Shaping a nanobody for an MmcQ/YjbR family protein

How can a binder grip a surface where acidic side chains lie among histidines, amides and small greasy patches? It has to cover the nonpolar atoms while offering partners to the polar groups it takes out of water. Here a nanobody faces that problem on the helices and loops of an MmcQ/YjbR family DNA-binding protein from Lactobacillaceae. All structures and binding outcomes below are computed, not measured.

Target sequence: MDLKRQELIQFILDRTNTTESYPFNNPSRKQTILWTIMKQVSSGKMMAMIFERDDKLLLNLKLKPEHVDQMKHVDGVTSGFHMNKKYWLTIDIQDTDVTQIELENMIIESDSLTKR

Starting nanobody: EVQLVESGGGLVQPGGSLRLSCAASGVTFSDDRMGWFRQAPGKGREFVATHVRTEDRERTNYADSVKGRFTISRDNAGNSVYLQMNSLRAEDTAVYYCLFMPLGFYSSSSSYSYWGQGTQVTVSS

Modelled complex:
């Protein structure tokens, strides 16, 4: 998908009840990765993580375990970076065989799983 | 109700070929993701191939162990997906399962995928 970082953030905001946050941006710490954390408004739980690594725009999403197992073999999808790999996937947004409809479904699923 | 029925399995010699079919009922194929997984005795279910079609392009991926030997294809008019298996080896012996992943929203439904019953492939001299 041809989405830049800010367009990806907006794509999630438009489809969920979440907020954009930067909880790990501390000027007194050395950071190698800038994390954008999308938090579910009702629960405060993390539902998406946006970051850049190796010149790639990456997205972590939470899914049901069976859905993780099914999607992790799609080109541009790997097990969740720094997250519990049973429940999380990492998607290379600009270089993946994940369709826009599938991404939309996965974003909605992650939002639903993190509600209280 | 969505049902998937695999067929085309059987006993074949090493180096031989088989074509597996997966026929769907209760749904009309469109841009949905389809796939094949397999399970050898005493092992977990393992990925074989995936196929998705959009209006612009088709996208496929294969397990490294089958690349160049297996080809996934689909026939939306016939509501079927296929796996052409060439140059078969003993390690390809498994039950092969068709996977269908509908693209609709199922917020209150647990059915984001459907599996067939499986078809046995046995590669032996």
């Amino acid at each position: 998908m041809d989405l830049k970082r800010q367009e990806l953030i907006q794509f999630i905001l438009d489809r969920t009840n979440t907020t954009e946050s930067y909880p790990f941006n501390n000027p007194s710490r050395k950071q190698t990765i800038l994390w954008t954390i999308m938090k579910q408004v009702s629960s405060g739980k993390m539902m998406a993580m946006i970051f850049e690594r190796d010149d790639k725009l990456l997205l972590n999403l939470k899914l049901k375990p069976e859905h993780v197992d099914q999607m992790k073999h799609v080109d541009g999808v790997t097990s969740g970076f720094h997250m519990n790999k049973k429940y999380w996937l990492t998607i290379d947004i600009q270089d993946t065989d994940v369709t826009q409809i599938e991404l939309e479904n996965m974003i909605i699923e992650s939002d639903s799983l993190t509600k209280r | 109700e969505v049902q998937l029925v695999e067929s085309g399995g059987g006993l074949v010699q090493p180096g031989g070929s088989l074509r597996l079919s997966c026929a769907a009922s209760g749904v009309t194929f469109s841009d949905d993701r389809m796939g094949w997984f397999r399970q050898a005795p005493g092992k977990g279910r393992e990925f074989v191939a995936t196929h998705v079609r959009t209006e612009d392009r088709e996208r496929t991926n294969y397990a490294d162990s089958v690349k160049g030997r297996f080809t996934i294809s689909r026939d939306n008019a016939g509501n079927s997906v296929y796996l052409q298996m060439n140059s078969l080896r003993a390690e390809d012996t498994a039950v092969y399962y068709c996977l269908f992943m509908p693209l609709g929203f199922y917020s209150s439904s647990s059915s984001y995928s459907y599996w067939g019953q499986g078809t046995q492939v046995t590669v032996s001299s």

Numbering runs sequentially along each chain and follows no antibody scheme. Every mutation is in the binder, and each step is compared with the reference, the best design so far.

In the starting binder, D32 has no lasting contact, G104 grazes target N105, and S113 hydrogen-bonds to target Q70. Is D32->N + G104->V + S113->K expected to keep, gain or lose binding? It is likely to lose a great deal. The variant cannot be placed reliably on the target, so no contacts show which mutation is responsible.

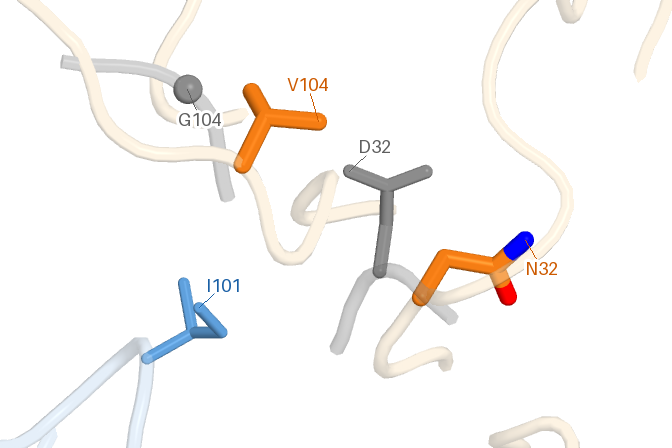
G104->V and D32->N are shown with target I101, with old side chains gray, new ones orange and target residues blue. The close-ups each come from a single predicted structure, whose polar contacts are dashed; some don't hold up in repeat predictions, and the text doesn't count them.

Binder Y112, in CDR3, rests against target K64 and H67. Is Y112->D a predicted improvement over the reference? No, it is a large step backward, with no dependable bound arrangement. Aspartate removes the ring and brings negative charge near target E66, and either effect could be costly.

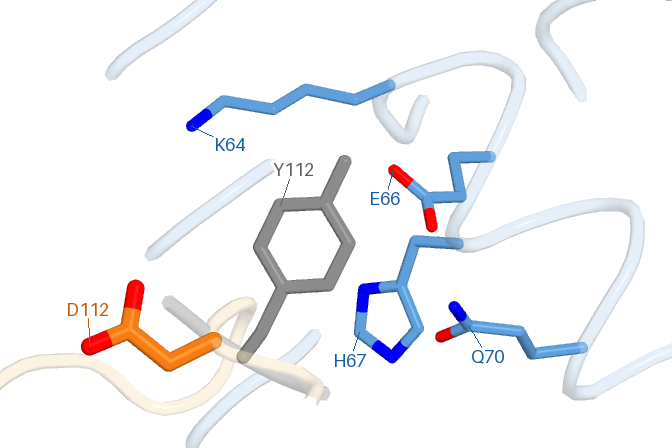
Y112->D is shown with target K64, E66, H67 and Q70.

Binder R33, in CDR1, touches target V74, hydrogen-bonds to the D97 backbone and forms a salt bridge with E102. In CDR3, L99 meets target Q70, while L103 covers target I101 and E102 and bonds through its backbone to N105. Does R33->F + L99->S + L103->G improve recognition? No, predicted recognition worsens sharply, and no clear complex emerges. Losing a charge pair and two leucines together probably strips away too much.

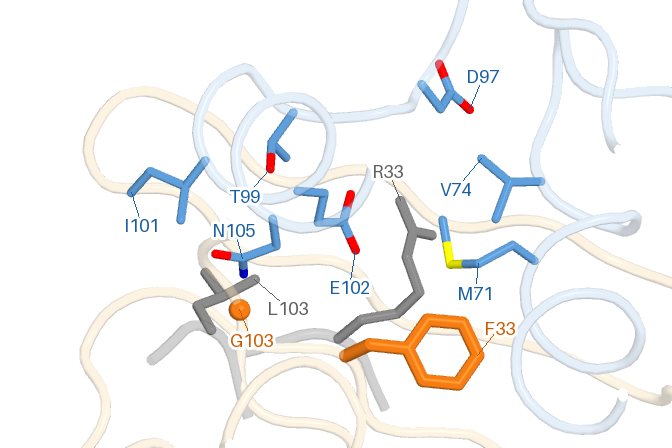
R33->F and L103->G, with the variant laid onto the earlier design's pose, are shown with target M71, V74, D97, T99, I101, E102 and N105.

Binder T50, in CDR2, brushes target H73. In CDR3, F105 brushes target E104 and N105, and Y112 leans on target K64 and H67. Is predicted binding lower or higher after T50->P + F105->Y + Y112->N? Lower. Binder P50 and N112 hold no steady contact, although Y105 reaches target H67, and R33 and R53 gain salt bridges to target D97. These gains may not repay the lost ring at 112, though the proline could also contribute.

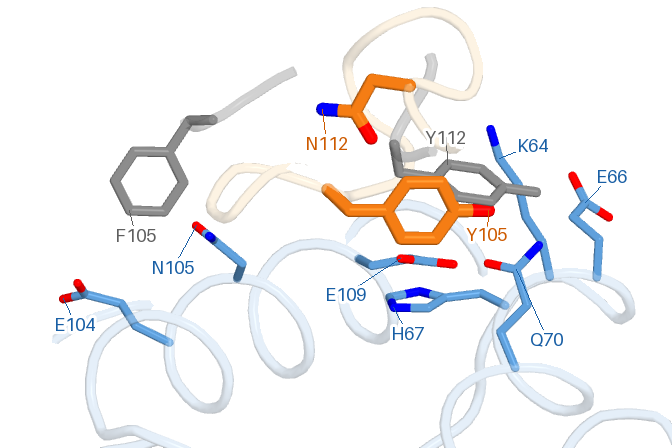
Y112->N and F105->Y are shown with target K64, E66, H67, Q70, E104, N105 and E109.

Binder R59, in CDR2, lies against target D97 in a salt bridge, and S113 bonds to target Q70. Should we expect R59->Y + S113->H to keep, gain or lose binding? A heavy loss is likely. The model finds no trustworthy placement. Tyrosine cannot replace the charge and histidine needs more room than serine, so both are suspects.

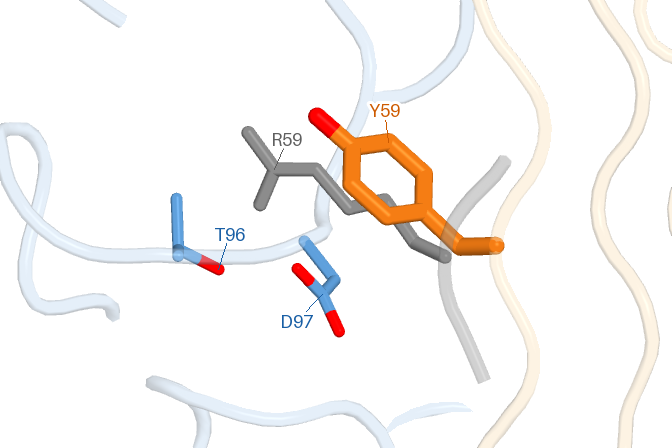
R59->Y is shown with target T96 and D97.

Binder G104, in CDR3, only skims target N105. Is G104->V alone an improvement over the reference? No, it is predicted to be on par, and glycine stays. Valine finds no lasting partner. Its neutrality suggests that the loss in the first step involves the other mutations.

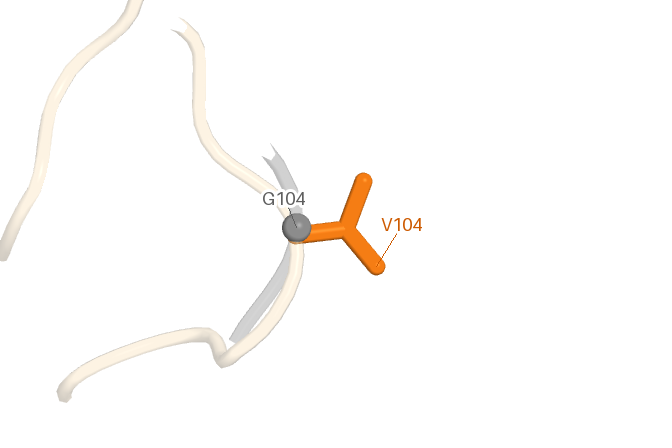
G104->V is shown, with no target residue close enough to draw.

Binder G104 and F105 both lightly touch target N105, and F105 also grazes target E104. Does G104->D + F105->Y confer improved recognition? Yes, predicted recognition improves, and this becomes the reference. Binder Y105 settles against target N105 and hydrogen-bonds to E109, while binder D104 has no steady contact. A hydroxyl suits a carboxylate, but the paired change cannot establish that this bond causes the gain.

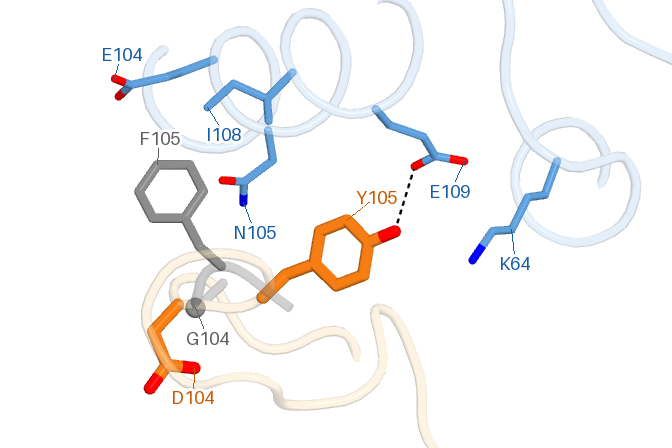
F105->Y and G104->D are shown with target K64, E104, N105, I108 and E109.

Binder T54, in CDR2, just reaches target T99, and Y105 holds target N105 and E109. Is modelled binding lower or higher after T54->S + Y105->F? Neither; it is essentially the same, and the reference stands. Binder S54 sits against target T99, while F105 keeps only a faint touch on target N105. Either the hydroxyl's bond is worth little or the serine compensates.

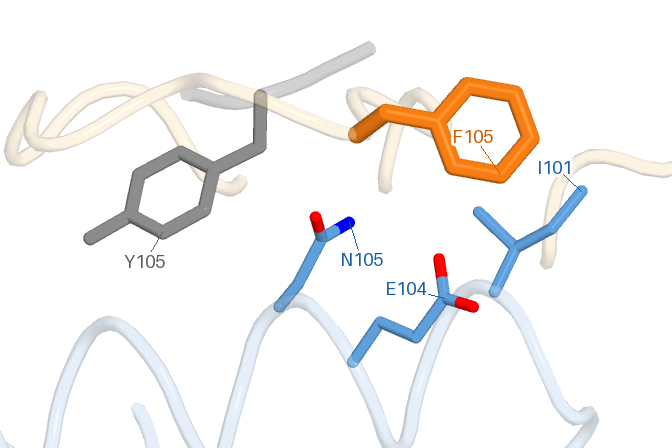
Y105->F, with the old binder laid onto the new pose, is shown with target I101, E104 and N105.

Binder L103 covers target I101 and E102 and bonds to N105, while binder Y106, also in CDR3, spans target N105, I108 and E109. Is L103->P + Y106->S expected to keep, gain or lose binding? It is likely to lose binding. Binder P103 keeps only the backbone bond and S106 has no stable contact, though Y112 now meets target E66. Reduced cover of this helix is a plausible cause, with each mutation's share unresolved.

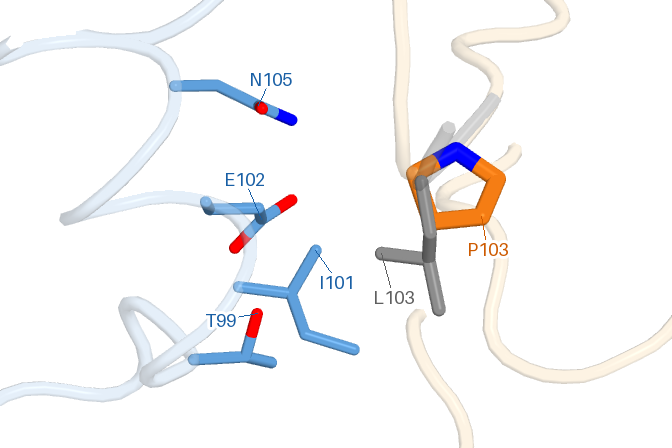
L103->P is shown with target T99, I101, E102 and N105.

Binder D32, in CDR1, has no steady partner; V52, in CDR2, grazes target D97 and T99; and Y106 lies along target N105, I108 and E109. Is D32->N + V52->L + Y106->S an improvement over the reference? Yes, a predicted improvement, and all three carry forward. Binder L52 rests on target T99, N32 stays free, and S106 skims target N105. Binder R33 closes against target E102 as L103 leaves target I101. The longer leucine at 52 may help, and the tolerance of S106 here points toward proline as the previous step's problem.

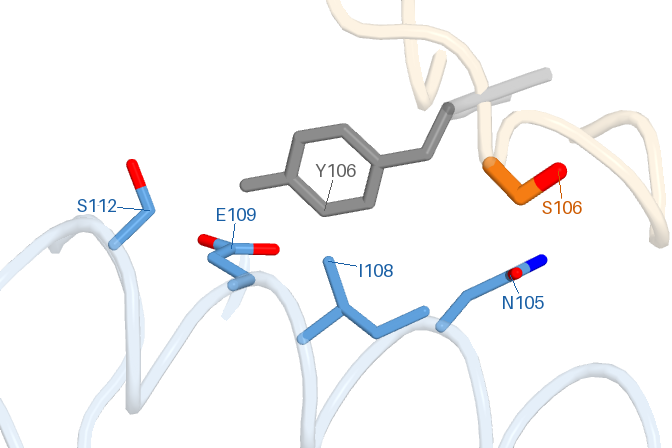
Y106->S is shown with target N105, I108, E109 and S112.

Binder L103 now contacts target E102 and keeps its backbone bond to target N105. Does L103->H improve recognition? No, computed recognition worsens greatly. Histidine hydrogen-bonds to target T99 and touches T99, I101 and E102, and binder F37 reaches target Q70. However, the backbone bond disappears, as does binder R33's close packing with target E102. Despite the added contacts, a polar ring seems to suit this spot less than leucine.

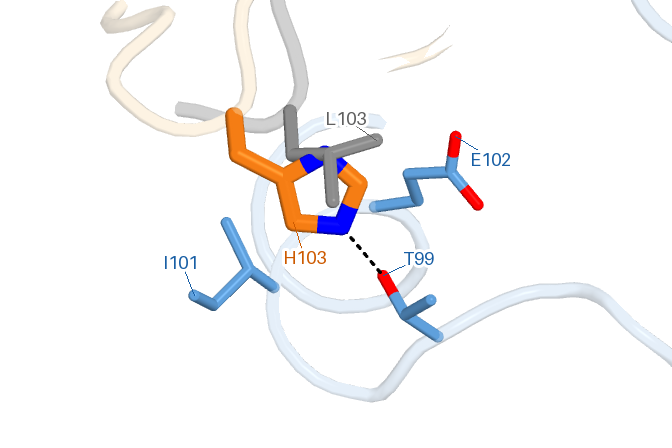
L103->H is shown with target T99, I101 and E102.

Binder S113, in CDR3, hydrogen-bonds to target Q70. Is predicted binding lower or higher after S113->H alone? Much lower. Histidine presses against target E66 and Q70 without making that bond. Its bulk probably crowds the helix, which would also fit the earlier variant carrying lysine here.

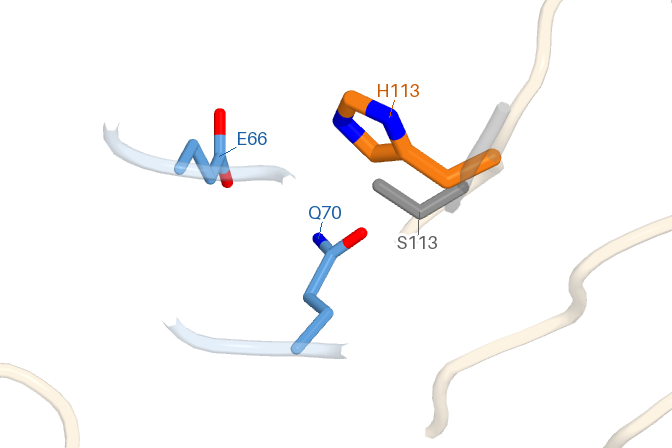
S113->H is shown with target E66 and Q70.

Binder Y112 now bonds to target E66 and lies against H67 and Q70. Would Y112->E be expected to keep, gain or lose binding? It is likely to lose severely. Glutamate finds no lasting contact, binder R33 loosens against target E102, and L103 loses its bond to target N105. As with aspartate and asparagine, the missing ring is a likely cause, perhaps compounded by repulsion from target E66.

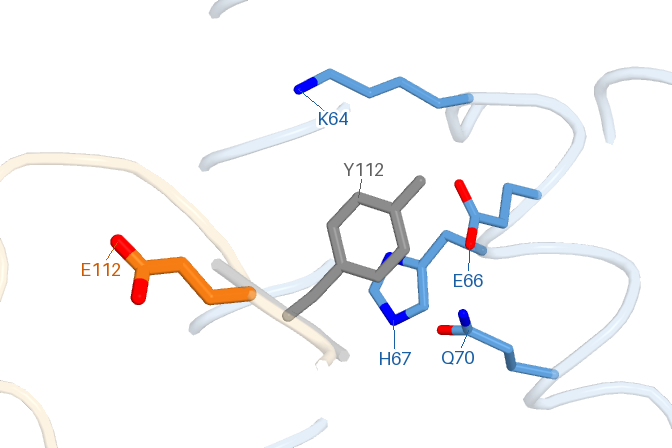
Y112->E is shown with target K64, E66, H67 and Q70.

Binder L52 meets target T99, L103 engages target E102 and N105, and Y105 holds target N105 and E109. Is L52->S + L103->W + Y105->N an improvement over the reference? No, it is predicted to be a major setback, with no credible placement. Tryptophan may be too large for its spot while the other two mutations remove contact surface.

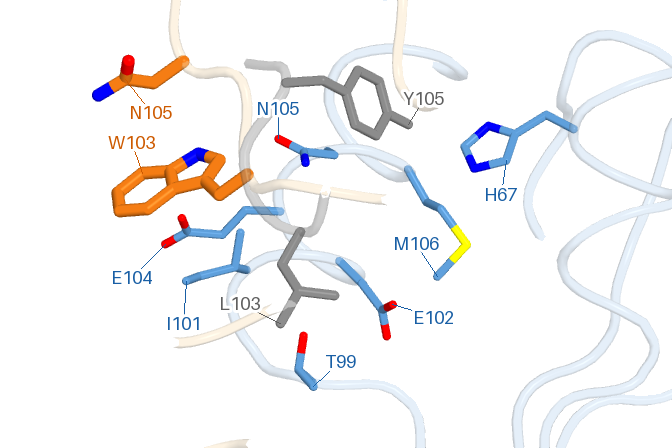
L103->W and Y105->N are shown with target H67, T99, I101, E102, E104, N105 and M106.

Binder Y105 rests on target N105 and bonds to E109. Does Y105->K confer improved recognition? No; predicted recognition is about the same, and tyrosine stays. Lysine only brushes target I101, and binder R33's packing with target E102 and L103's bond to target N105 both lapse. Those contacts appear dispensable, so they are unlikely to explain the earlier large losses by themselves.

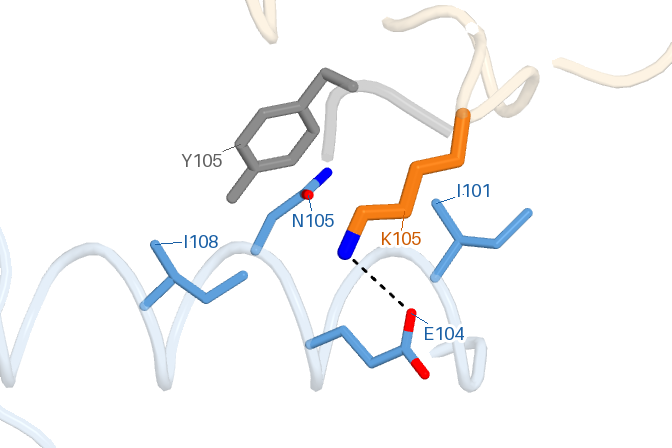
Y105->K, with the old binder laid onto the new pose, is shown with target I101, E104, N105 and I108.

Binder M101, in CDR3, nestles against target Q70 and M71, while T54 grazes target T99 and Y105 engages target N105 and E109. Is computed binding lower or higher after T54->N + M101->E + Y105->F? Far lower, and the complex has no reliable geometry. Since phenylalanine at 105 is tolerated earlier, suspicion falls on putting a charge against target M71, although N54 is not cleared.

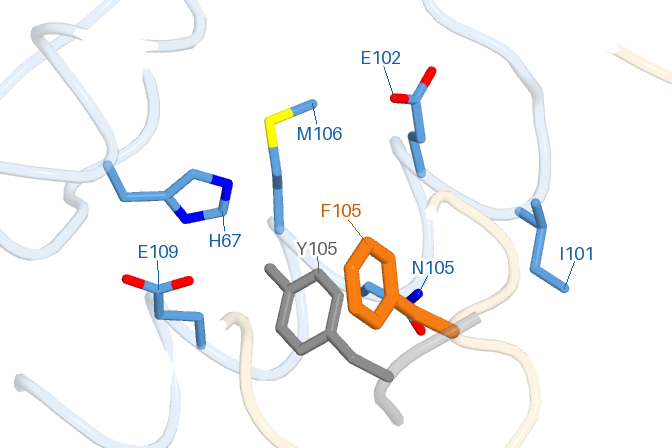
Y105->F, with the variant laid onto the earlier design's pose, is shown with target H67, I101, E102, N105, M106 and E109.

Binder S113 still hydrogen-bonds to target Q70. Is S113->G expected to keep, gain or lose binding? It is likely to gain, and it becomes the reference. Glycine hardly reaches target Q70, but the loop's bonding shifts: binder D104 and Y105 gain hydrogen bonds to target N105, while L103 gives up its own. A smaller, more flexible residue may let CDR3 settle better, consistent with histidine crowding this position.

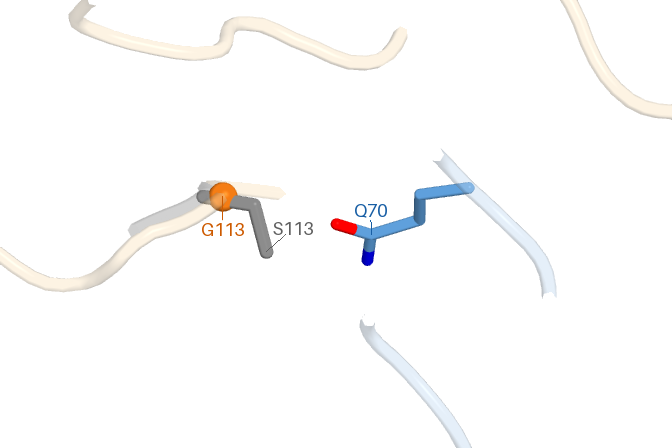
S113->G is shown with target Q70.

Binder R59 pairs with target D97, D104 touches target I101 and bonds to N105, and binder S106 lies against target N105, bonding through both backbone and side chain. Is R59->K + D104->L + S106->L an improvement over the reference? No, the prediction is a long step backward. Lysine still touches target D97 but moves its salt bridge to D75. The leucines bond to target N105 only through their backbones. Binder Y105 shifts toward target I101 and E104, losing H67 and its bonds to N105. The thinner polar network, the displaced charge pair or both could be responsible.

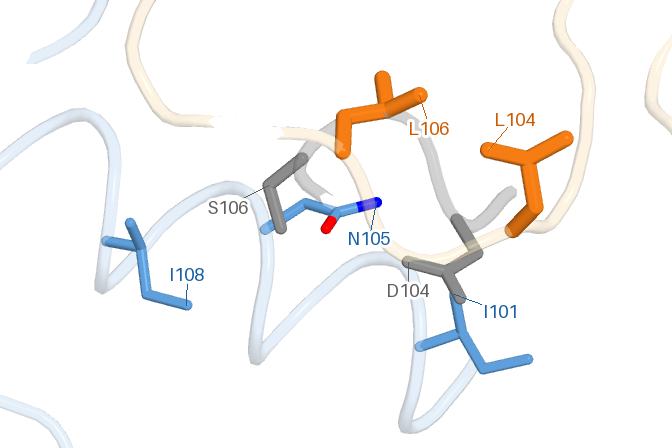
S106->L and D104->L are shown with target I101, N105 and I108.

The best design overall carries D32->N + V52->L + G104->D + F105->Y + Y106->S + S113->G. It is predicted to bind far better than the start, and its interface is modelled with confidence.

Final nanobody: EVQLVESGGGLVQPGGSLRLSCAASGVTFSDNRMGWFRQAPGKGREFVATHLRTEDRERTNYADSVKGRFTISRDNAGNSVYLQMNSLRAEDTAVYYCLFMPLDYSSSSSSYGYWGQGTQVTVSS

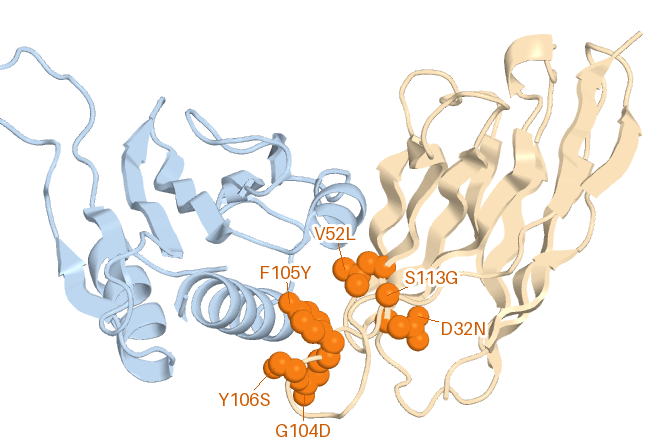
The final complex is shown with the target pale blue, the binder pale orange and side chains that differ from the start as orange spheres.

What does this target want? The predictions favor binder arginines at 33 and 59 facing target E102 and D97, and nonpolar L52, L99 and M101 over target T99, Q70 and M71, although these positions change only in combinations. Single mutations give firmer support to binder L103 against target I101 and E102, and to Y112 against target K64, H67 and Q70. The binder's framework adds untested contacts, with F37, F47 and N61 at target H73 and W115 at target E66 and Q70.

The predictions also favor glycine at binder 113 and hydrogen-bonding residues at 104 to 106 around target N105, with some latitude at 104 and 105. They disfavor bulk at 113, acids at 112, histidine and probably other replacements at 103 and, less certainly, a charge at 101.